Covering a greasy patch ringed by charge: a nanobody on an antibiotic biosynthesis monooxygenase

The target is an antibiotic biosynthesis monooxygenase from Variovorax, and the binder is a nanobody. The site poses a mixed chemical problem. Its middle is nonpolar, with target residues Ile8, Leu52, Phe66, Met71, Phe74, Leu78 and Val86. Around them stand charged and polar target residues: Asp59, Gln63, Glu67, Lys72, Arg75 and Arg90. A binder has to bury the first group without leaving the second poorly matched. The structures here are predicted, and each effect is a change in a structure prediction model's interface score, untested by experiment.

Target sequence: MIAVLGHIEVDPRAAERLRQLGMVLECATRAEPGCRHYAIGFDAQVAGRAWLSELWDDDGALQAHFETPHMKEFRACLAALPGLAVDATRYRVEAGEVLVRRGHRT

Starting nanobody: QVQLVESGGGLVQAGGSLRLSCAASGFTVRSYKMYWYRQAPGKEREWVAAISVGDGKTEYADSVKGRFTISRDNAKNTVYLQMNSLKPEDTAVYYCYVPMYFEYWGQGTQVTVSA

Predicted starting complex, target first:
């Protein structure tokens, strides 16, 4: 499995645009083969800061994601935003164990 | 920082050979699909070859199939394009390309094939 953790920073004036772009990307990405988890969360304190949380079956699934039309569109729109900074790291993970699962119904 | 640096271009006579190198930094070439593209004067950039993530399955444009070979050396974090039986129509700037979270291109290396 491949995990991705990171963040996107934009000028606070572009925060709502980043949110809109993130919603579109999340929807399309969650439908991809081999996408186990994909979320773009927003920092509660810092406008224009978004956190990346992703889990993929393997390197091939992540590579296919990079080549999708929705990633191409996202890159183009993201590059136009003021103050853009992106930092993301991939991690090779063997397995996960549940630490807590509470309040969920099967 | 992701960087791609091409080298090995030059002037060669038709029927000759060249090997291009793409030295990568900031990522592991084994973990991504790596591409060669080229752009002849006055033409659009066109795909030449690709090497798949992991097992290294290769793909080629019809115009170069059987003459060009893409490979990689994971220890050197480098991708190669071996170009044999070169023709004047192979004259172009050759670019290394990787689609990651962003798309990254090298600055290119000039290949000139004289008749």
């Amino acid at each position: 499995m491949i995990a991705v953790l990171g963040h996107i920073e934009v000028d606070p004036r572009a925060a709502e645009r980043l949110r809109q772009l993130g919603m579109v990307l999340e929807c399309a990405t969650r439908a991809e083969p081999g996408c186990r988890h994909y979320a773009i969360g927003f920092d509660a304190q810092v406008a224009g800061r978004a956190w990346l949380s992703e889990l993929w079956d393997d390197d091939g699934a992540l590579q296919a994601h990079f080549e999708t039309p929705h990633m191409k569109e996202f890159r183009a729109c993201l590059a136009a935003l003021p103050g853009l900074a992106v930092d993301a790291t991939r991690y090779r993970v063997e397995a996960g164990e549940v630490l807590v699962r509470r309040g969920h119904r099967t | 920082q992701v960087q791609l640096v091409e080298s090995g271009g030059g002037l060669v006579q038709a029927g000759g050979s060249l090997r291009l190198s793409c030295a990568a930094s900031g990522f592991t070439v084994r973990s991504y699909k790596m591409y060669w593209y080229r752009q002849a004067p006055g033409k659009e950039r066109e795909w030449v070859a690709a090497i798949s993530v992991g097992d290294g399955k290769t793909e080629y444009a019809d115009s170069v199939k059987g003459r060009f070979t893409i490979s990689r050396d994971n220890a050197k974090n480098t991708v190669y394009l071996q170009m044999n039986s070169l023709k004047p129509e192979d004259t172009a700037v050759y670019y290394c390309y990787v689609p990651m979270y962003f798309e990254y291109w090298g600055q290119g290396t000039q290949v000139t094939v004289s008749a």

The starting nanobody is the first parent. A variant that scores above its parent replaces it; otherwise the parent stays.

1. The first variant carries four substitutions: p.Ser31Tyr in CDR1, and p.Tyr97Asp, p.Tyr101Leu and p.Phe102Leu in CDR3. It scores far below the parent. In the parent, binder Tyr101 lies against target Leu52, Met71, Phe74 and Val86, and Phe102 against Leu78 and Val86. Leu101 keeps Phe74 and Val86 and adds Ile8, but loses Leu52 and Met71, while Leu102 makes only glancing contact. Residue 31 trades a backbone hydrogen bond to target Arg90 for side-chain packing, and residue 97 has no steady contact either way. Losing two aromatic rings over a nonpolar patch probably hurts, though four simultaneous changes cannot be separated.

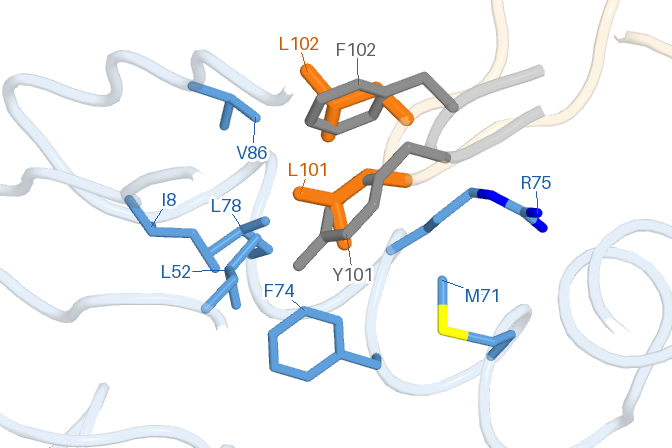
Close-up of p.Tyr101Leu and p.Phe102Leu, with the old side chains in gray, the new ones in orange and target residues in blue, including Leu52, Met71, Phe74, Leu78 and Val86. In every panel, a dashed line is a polar contact in that particular model; some don't hold up in repeat predictions, and the text doesn't count them.

2. Next comes p.Ser31Val alone, in CDR1. The modelled interaction gets weaker, and the parent stays. The serine's backbone hydrogen bond to target Arg90 disappears, and the valine side chain rests on that arginine instead. Binder Arg30 also comes close to Arg90, like charge facing like, and Tyr101 loses its contact with Met71. The lost hydrogen bond and the new repulsion may together outweigh the valine's packing.

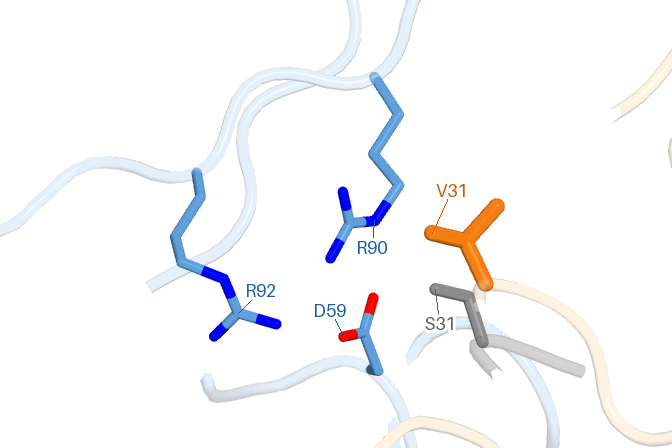
Close-up of p.Ser31Val, with target Asp59, Arg90 and Arg92.

3. In CDR3, p.Met100Arg replaces a nonpolar side chain with a long, positively charged one. This variant is superior by the score and becomes the new parent, so Arg100 is carried forward. The recorded contact does not change: before and after, the backbone of residue 100 hydrogen-bonds to target Arg75. The contacts therefore leave the predicted gain unexplained.

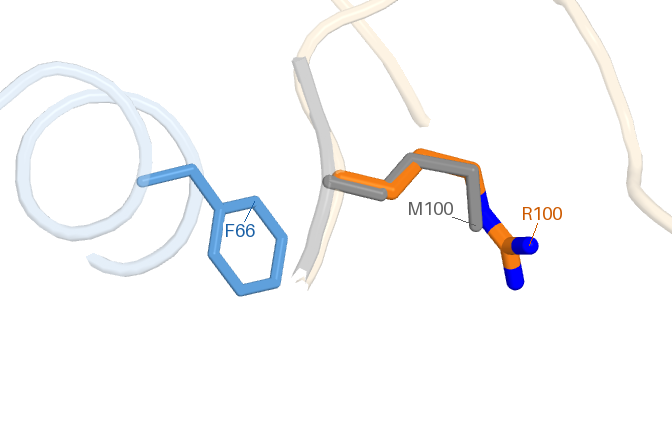
Close-up of p.Met100Arg, with target Phe66.

4. The substitution p.Val53Lys places a positive charge in CDR2. A large predicted loss follows, and valine is kept. Val53 packs against target Asp59 and Gln63, whereas the model cannot place Lys53 with confidence. Opposite charge might have been expected to draw lysine to Asp59; evidently that attraction alone does not secure a defined contact in the model.

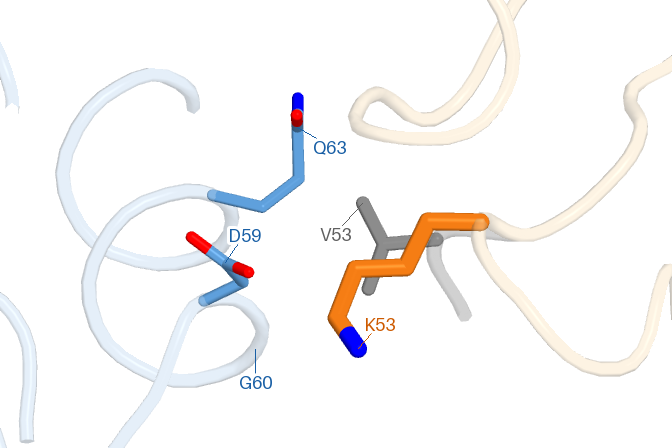
Close-up of p.Val53Lys, with target Asp59, Gly60 and Gln63.

5. With p.Pro99Gln, a rigid CDR3 residue becomes a flexible polar one. The variant scores below the parent, which is retained. Yet glutamine keeps both of proline's contacts, the backbone hydrogen bond to target Gln63 and the packing against Glu67. Nothing in the contacts accounts for the drop; glutamine's greater flexibility is one possible cause.

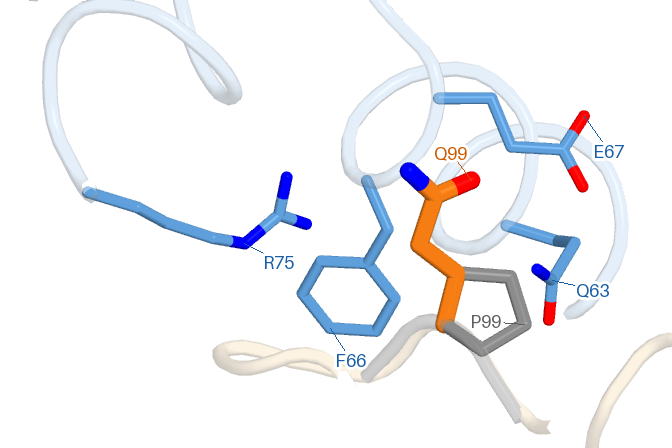
Close-up of p.Pro99Gln, with target Gln63, Phe66, Glu67 and Arg75.

6. Four substitutions arrive together: p.Arg30Ser in CDR1, p.Gly54Thr in CDR2, and p.Pro99Leu and p.Arg100Met in CDR3. The combination is inferior by the score, and none of it is kept. Leu99 packs on target Phe66, Glu67 and Arg75 but gives up the backbone hydrogen bond to Gln63. Met100 keeps its backbone bond to Arg75 and adds packing on Phe66. Ser30 makes no steady contact, and Thr54 only grazes Gly60. Meanwhile the unchanged Tyr101 turns from Leu52, Phe74 and Val86 toward Val4 and a hydrogen bond with Glu54. That loss of nonpolar packing may matter, but no single substitution can be blamed.

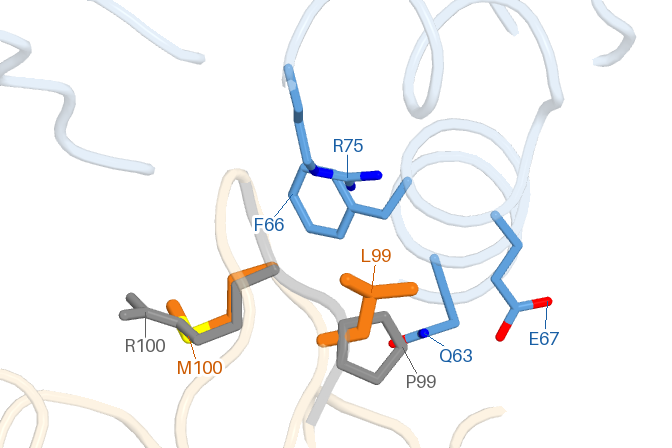
Close-up of p.Pro99Leu and p.Arg100Met, with target Gln63, Phe66, Glu67 and Arg75.

7. In CDR1, p.Lys33Ile exchanges a charged side chain for a nonpolar one. The modelled interaction weakens, so lysine remains. Both residues make a backbone hydrogen bond to target Gln63 and pack against it, and binder Tyr32 even gains contact with Gln63. Since the contacts hold, the likelier reason is polarity: isoleucine has nothing polar to offer near Gln63 and Glu67.

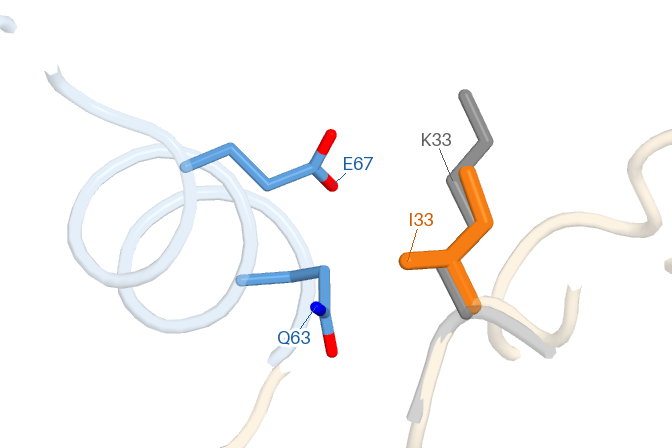
Close-up of p.Lys33Ile, with target Gln63 and Glu67.

8. At the CDR3 position next to Tyr101, p.Phe102Leu is now tried by itself. It scores far below the parent, and phenylalanine stays. Phe102 packs on target Arg75, Leu78 and Val86; Leu102 has no reliably modelled position. Leucine is nonpolar too, so the missing size and aromatic ring are the probable cost.

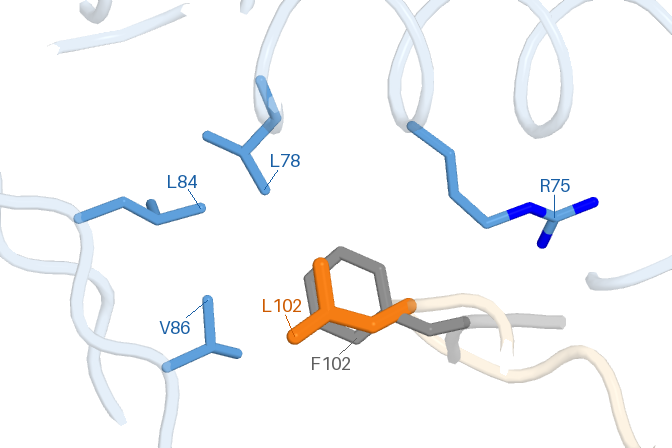
Close-up of p.Phe102Leu, with target Arg75, Leu78, Leu84 and Val86.

9. The substitution p.Pro99Ser puts a small polar residue in CDR3. The score is essentially level with the parent's, and proline is retained. Serine preserves the backbone hydrogen bond to target Gln63. Its side chain adds hydrogen bonds to the backbone of Phe66 and to Arg75, while proline's packing against Glu67 is lost. The new polar contacts may simply offset the lost packing.

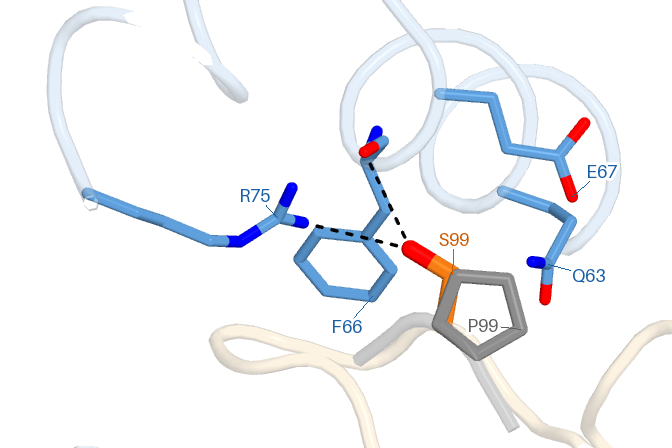
Close-up of p.Pro99Ser, with target Gln63, Phe66, Glu67 and Arg75.

10. In CDR1, p.Tyr32Phe removes a single hydroxyl group. The predicted loss is large, and tyrosine stays. Oddly, the listed contacts increase: Tyr32 packs on target Phe66, while Phe32 packs on both Phe66 and Arg90. Packing therefore cannot explain the result. The hydroxyl is the only group removed, so its polarity presumably matters, although no hydrogen bond from it is seen in this parent.

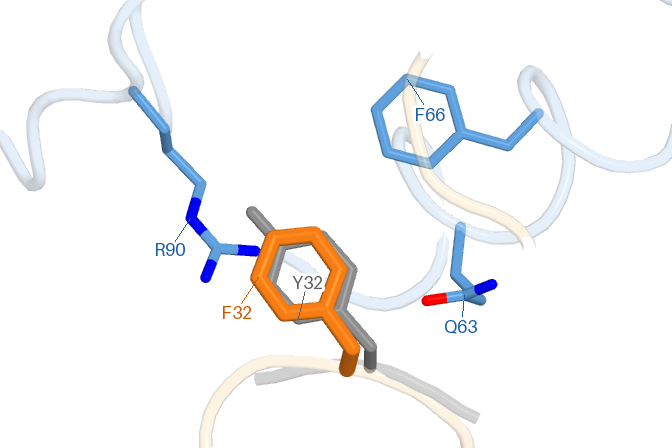
Close-up of p.Tyr32Phe, with target Gln63, Phe66 and Arg90.

11. Another group of four follows: p.Tyr32Glu in CDR1, with p.Pro99Leu, p.Tyr101Arg and p.Phe102Arg in CDR3. The variant is far inferior by the score, and the parent is unchanged. None of the four new side chains is placed with confidence. What goes missing includes the broad cover that Tyr101 gives target Leu52, Phe66, Met71, Phe74 and Val86. Charged arginines are a poor match for such a nonpolar surface, a likely contributor here, but the shares cannot be divided.

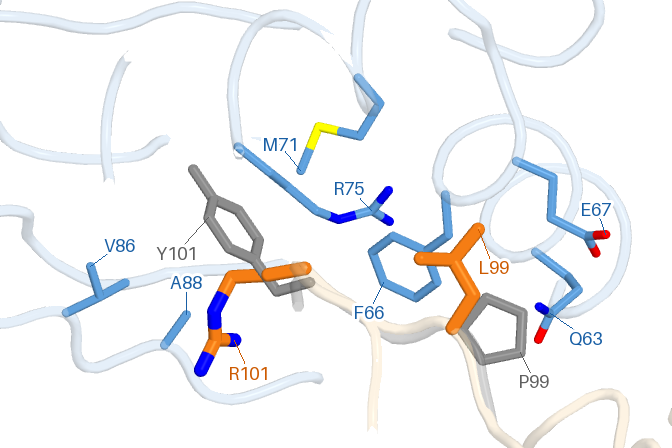
Close-up of p.Tyr101Arg and p.Pro99Leu, with the variant laid onto the earlier design's pose and target Gln63, Phe66, Glu67, Met71, Arg75, Val86 and Ala88 drawn.

12. Near the end of CDR3, p.Glu103Thr replaces a negative charge with a small polar side chain. There is next to no change in score, and glutamate is kept. Both residues pack on target Arg75, and binder Tyr32 gains a hydrogen bond to Arg90. Preserved packing may be why the missing charge costs so little.

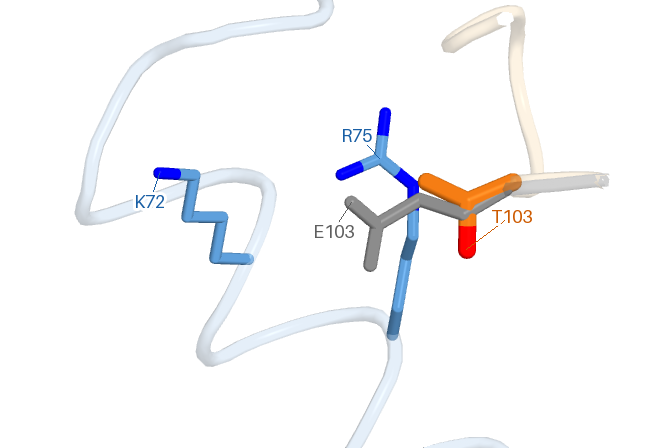
Close-up of p.Glu103Thr, with target Lys72 and Arg75.

13. The substitution p.Arg100Asn shortens the side chain in CDR3 and removes its charge. The variant falls far below the parent, so Arg100 stays. Asn100 keeps the backbone hydrogen bond to target Arg75 and adds packing on Phe66. The trouble seems to lie next door: Tyr101 loses Leu52, Phe74 and Val86, gaining a hydrogen bond to Glu54 and contact with Ala88. Binder Ser31 also gains a hydrogen bond to Arg92. Lost nonpolar burial at Tyr101 is the plausible cost.

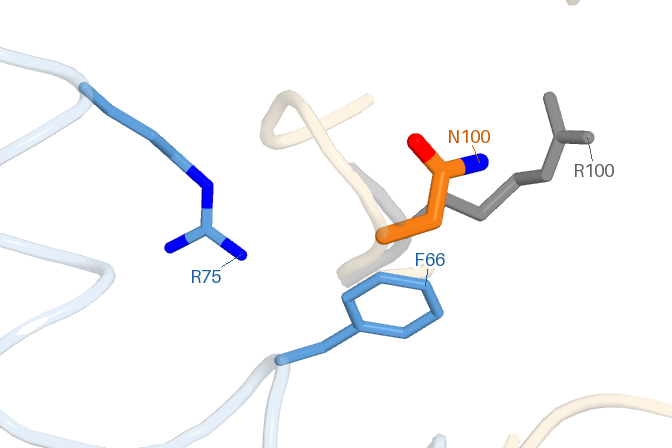
Close-up of p.Arg100Asn, with target Phe66 and Arg75.

14. In CDR3, p.Phe102Tyr keeps the ring and adds a hydroxyl. The modelled interaction becomes much weaker, and phenylalanine remains. Its packing on target Arg75, Leu78 and Val86 gives way to a tyrosine with no dependable placement. An added polar group probably fits badly beside Leu78 and Val86.

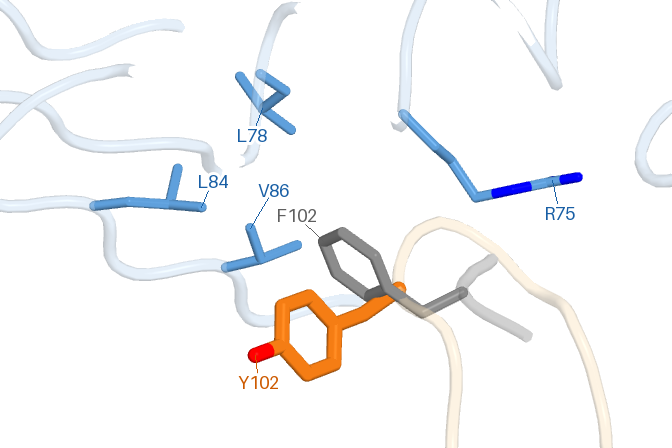
Close-up of p.Phe102Tyr, with target Arg75, Leu78, Leu84 and Val86.

15. Four substitutions are combined again: p.Lys33Asn in CDR1, p.Val53Asn and p.Gly54Lys in CDR2, and p.Tyr101Trp in CDR3. This variant scores above the parent, and all four are carried forward. Trp101 keeps every contact of Tyr101, including the backbone hydrogen bond to target Arg75, and adds Ile8 and Leu78. Asn33 retains its contacts with Gln63 and gains a hydrogen bond to Glu67. Asn53 keeps Gln63 but loses Asp59, Lys54 makes no steady contact, and Tyr32 gains packing on Gln63. The larger aromatic surface of tryptophan suits the nonpolar patch and may help, but its share is not isolated.

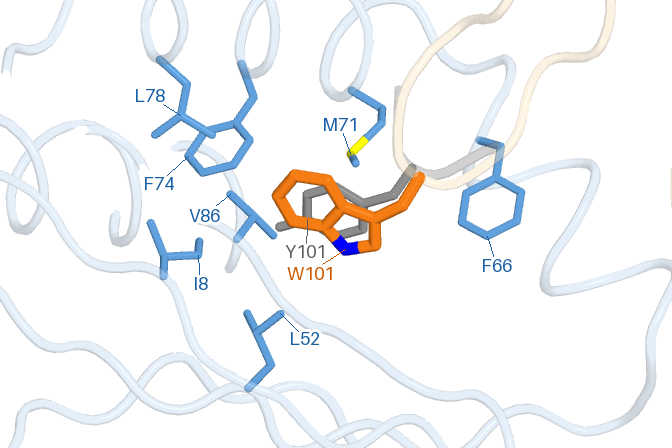
Close-up of p.Tyr101Trp, with target Ile8, Leu52, Phe66, Met71, Phe74, Leu78 and Val86.

16. The substitution p.Ser31Val returns, now in the new parent. This time it brings a predicted gain, and Val31 is carried forward. In this parent, Ser31 merely grazes target Gln63 and Arg90, with no backbone hydrogen bond left to lose, while Val31 packs on Arg90. Elsewhere, Asn53 gains a side-chain hydrogen bond to the backbone of Asp59, and Glu103 forms a salt bridge with Lys72. The same substitution thus appears to depend on its surroundings.

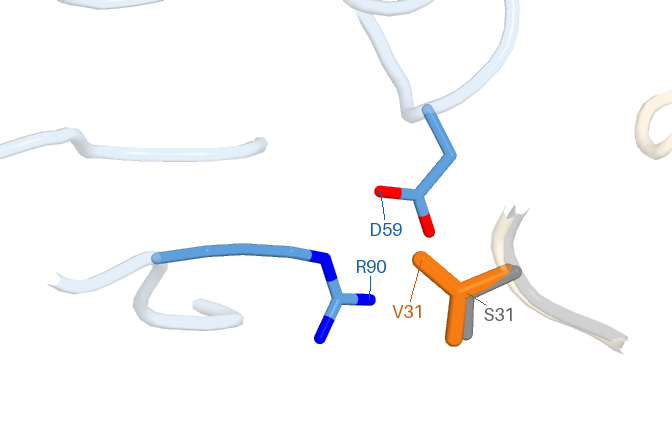
Close-up of p.Ser31Val in the later parent, with target Asp59 and Arg90.

This last variant is the best design overall, scoring far above the starting nanobody, with an interface modelled with confidence. It carries p.Ser31Val, p.Lys33Asn, p.Val53Asn, p.Gly54Lys, p.Met100Arg and p.Tyr101Trp.

Final nanobody: QVQLVESGGGLVQAGGSLRLSCAASGFTVRVYNMYWYRQAPGKEREWVAAISNKDGKTEYADSVKGRFTISRDNAKNTVYLQMNSLKPEDTAVYYCYVPRWFEYWGQGTQVTVSA

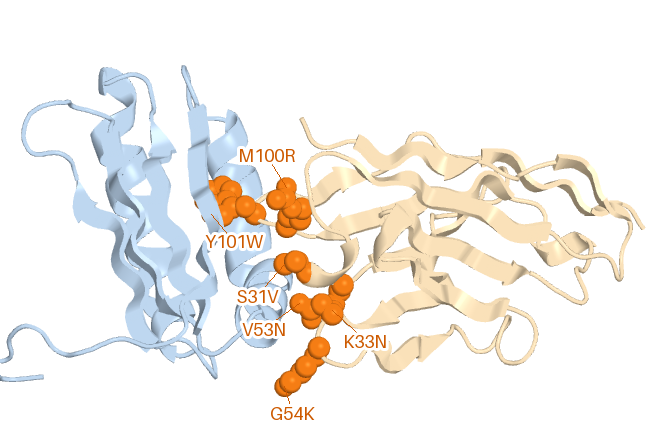
The whole final complex, with the target in pale blue, the binder in pale orange and the side chains that differ from the start shown as orange spheres.

What does this target want from a binder? The predictions favor a CDR3 that covers the nonpolar patch with aromatic side chains. Position 101 is the center of that contact, and a large ring suits it; tryptophan reaches furthest, while leucine and arginine appear only in groups that score far lower. Position 102 is stricter: phenylalanine is preferred, and both leucine and tyrosine alone bring large predicted losses.

Around the patch, the predictions favor polar groups that match their neighbors. Tyrosine is best kept at 32, hydroxyl included. Position 33 seems to want a polar side chain near target Gln63 and Glu67: isoleucine scores lower, and asparagine belongs to a successful group. Tyr35, never varied, hydrogen-bonds to Glu67 in the final model. At 53, lysine is one to avoid, while asparagine is promising but was introduced only in company.

At 99, proline and serine score alike and glutamine lower. Arginine is favored at 100 over asparagine, and over methionine in the starting design, for reasons the contacts do not settle. Position 103 accepted threonine in place of glutamate, though that was tested before glutamate's salt bridge with Lys72 appeared. Valine at 31 helps only in the later design, so a substitution that fails once may deserve another trial after its surroundings change.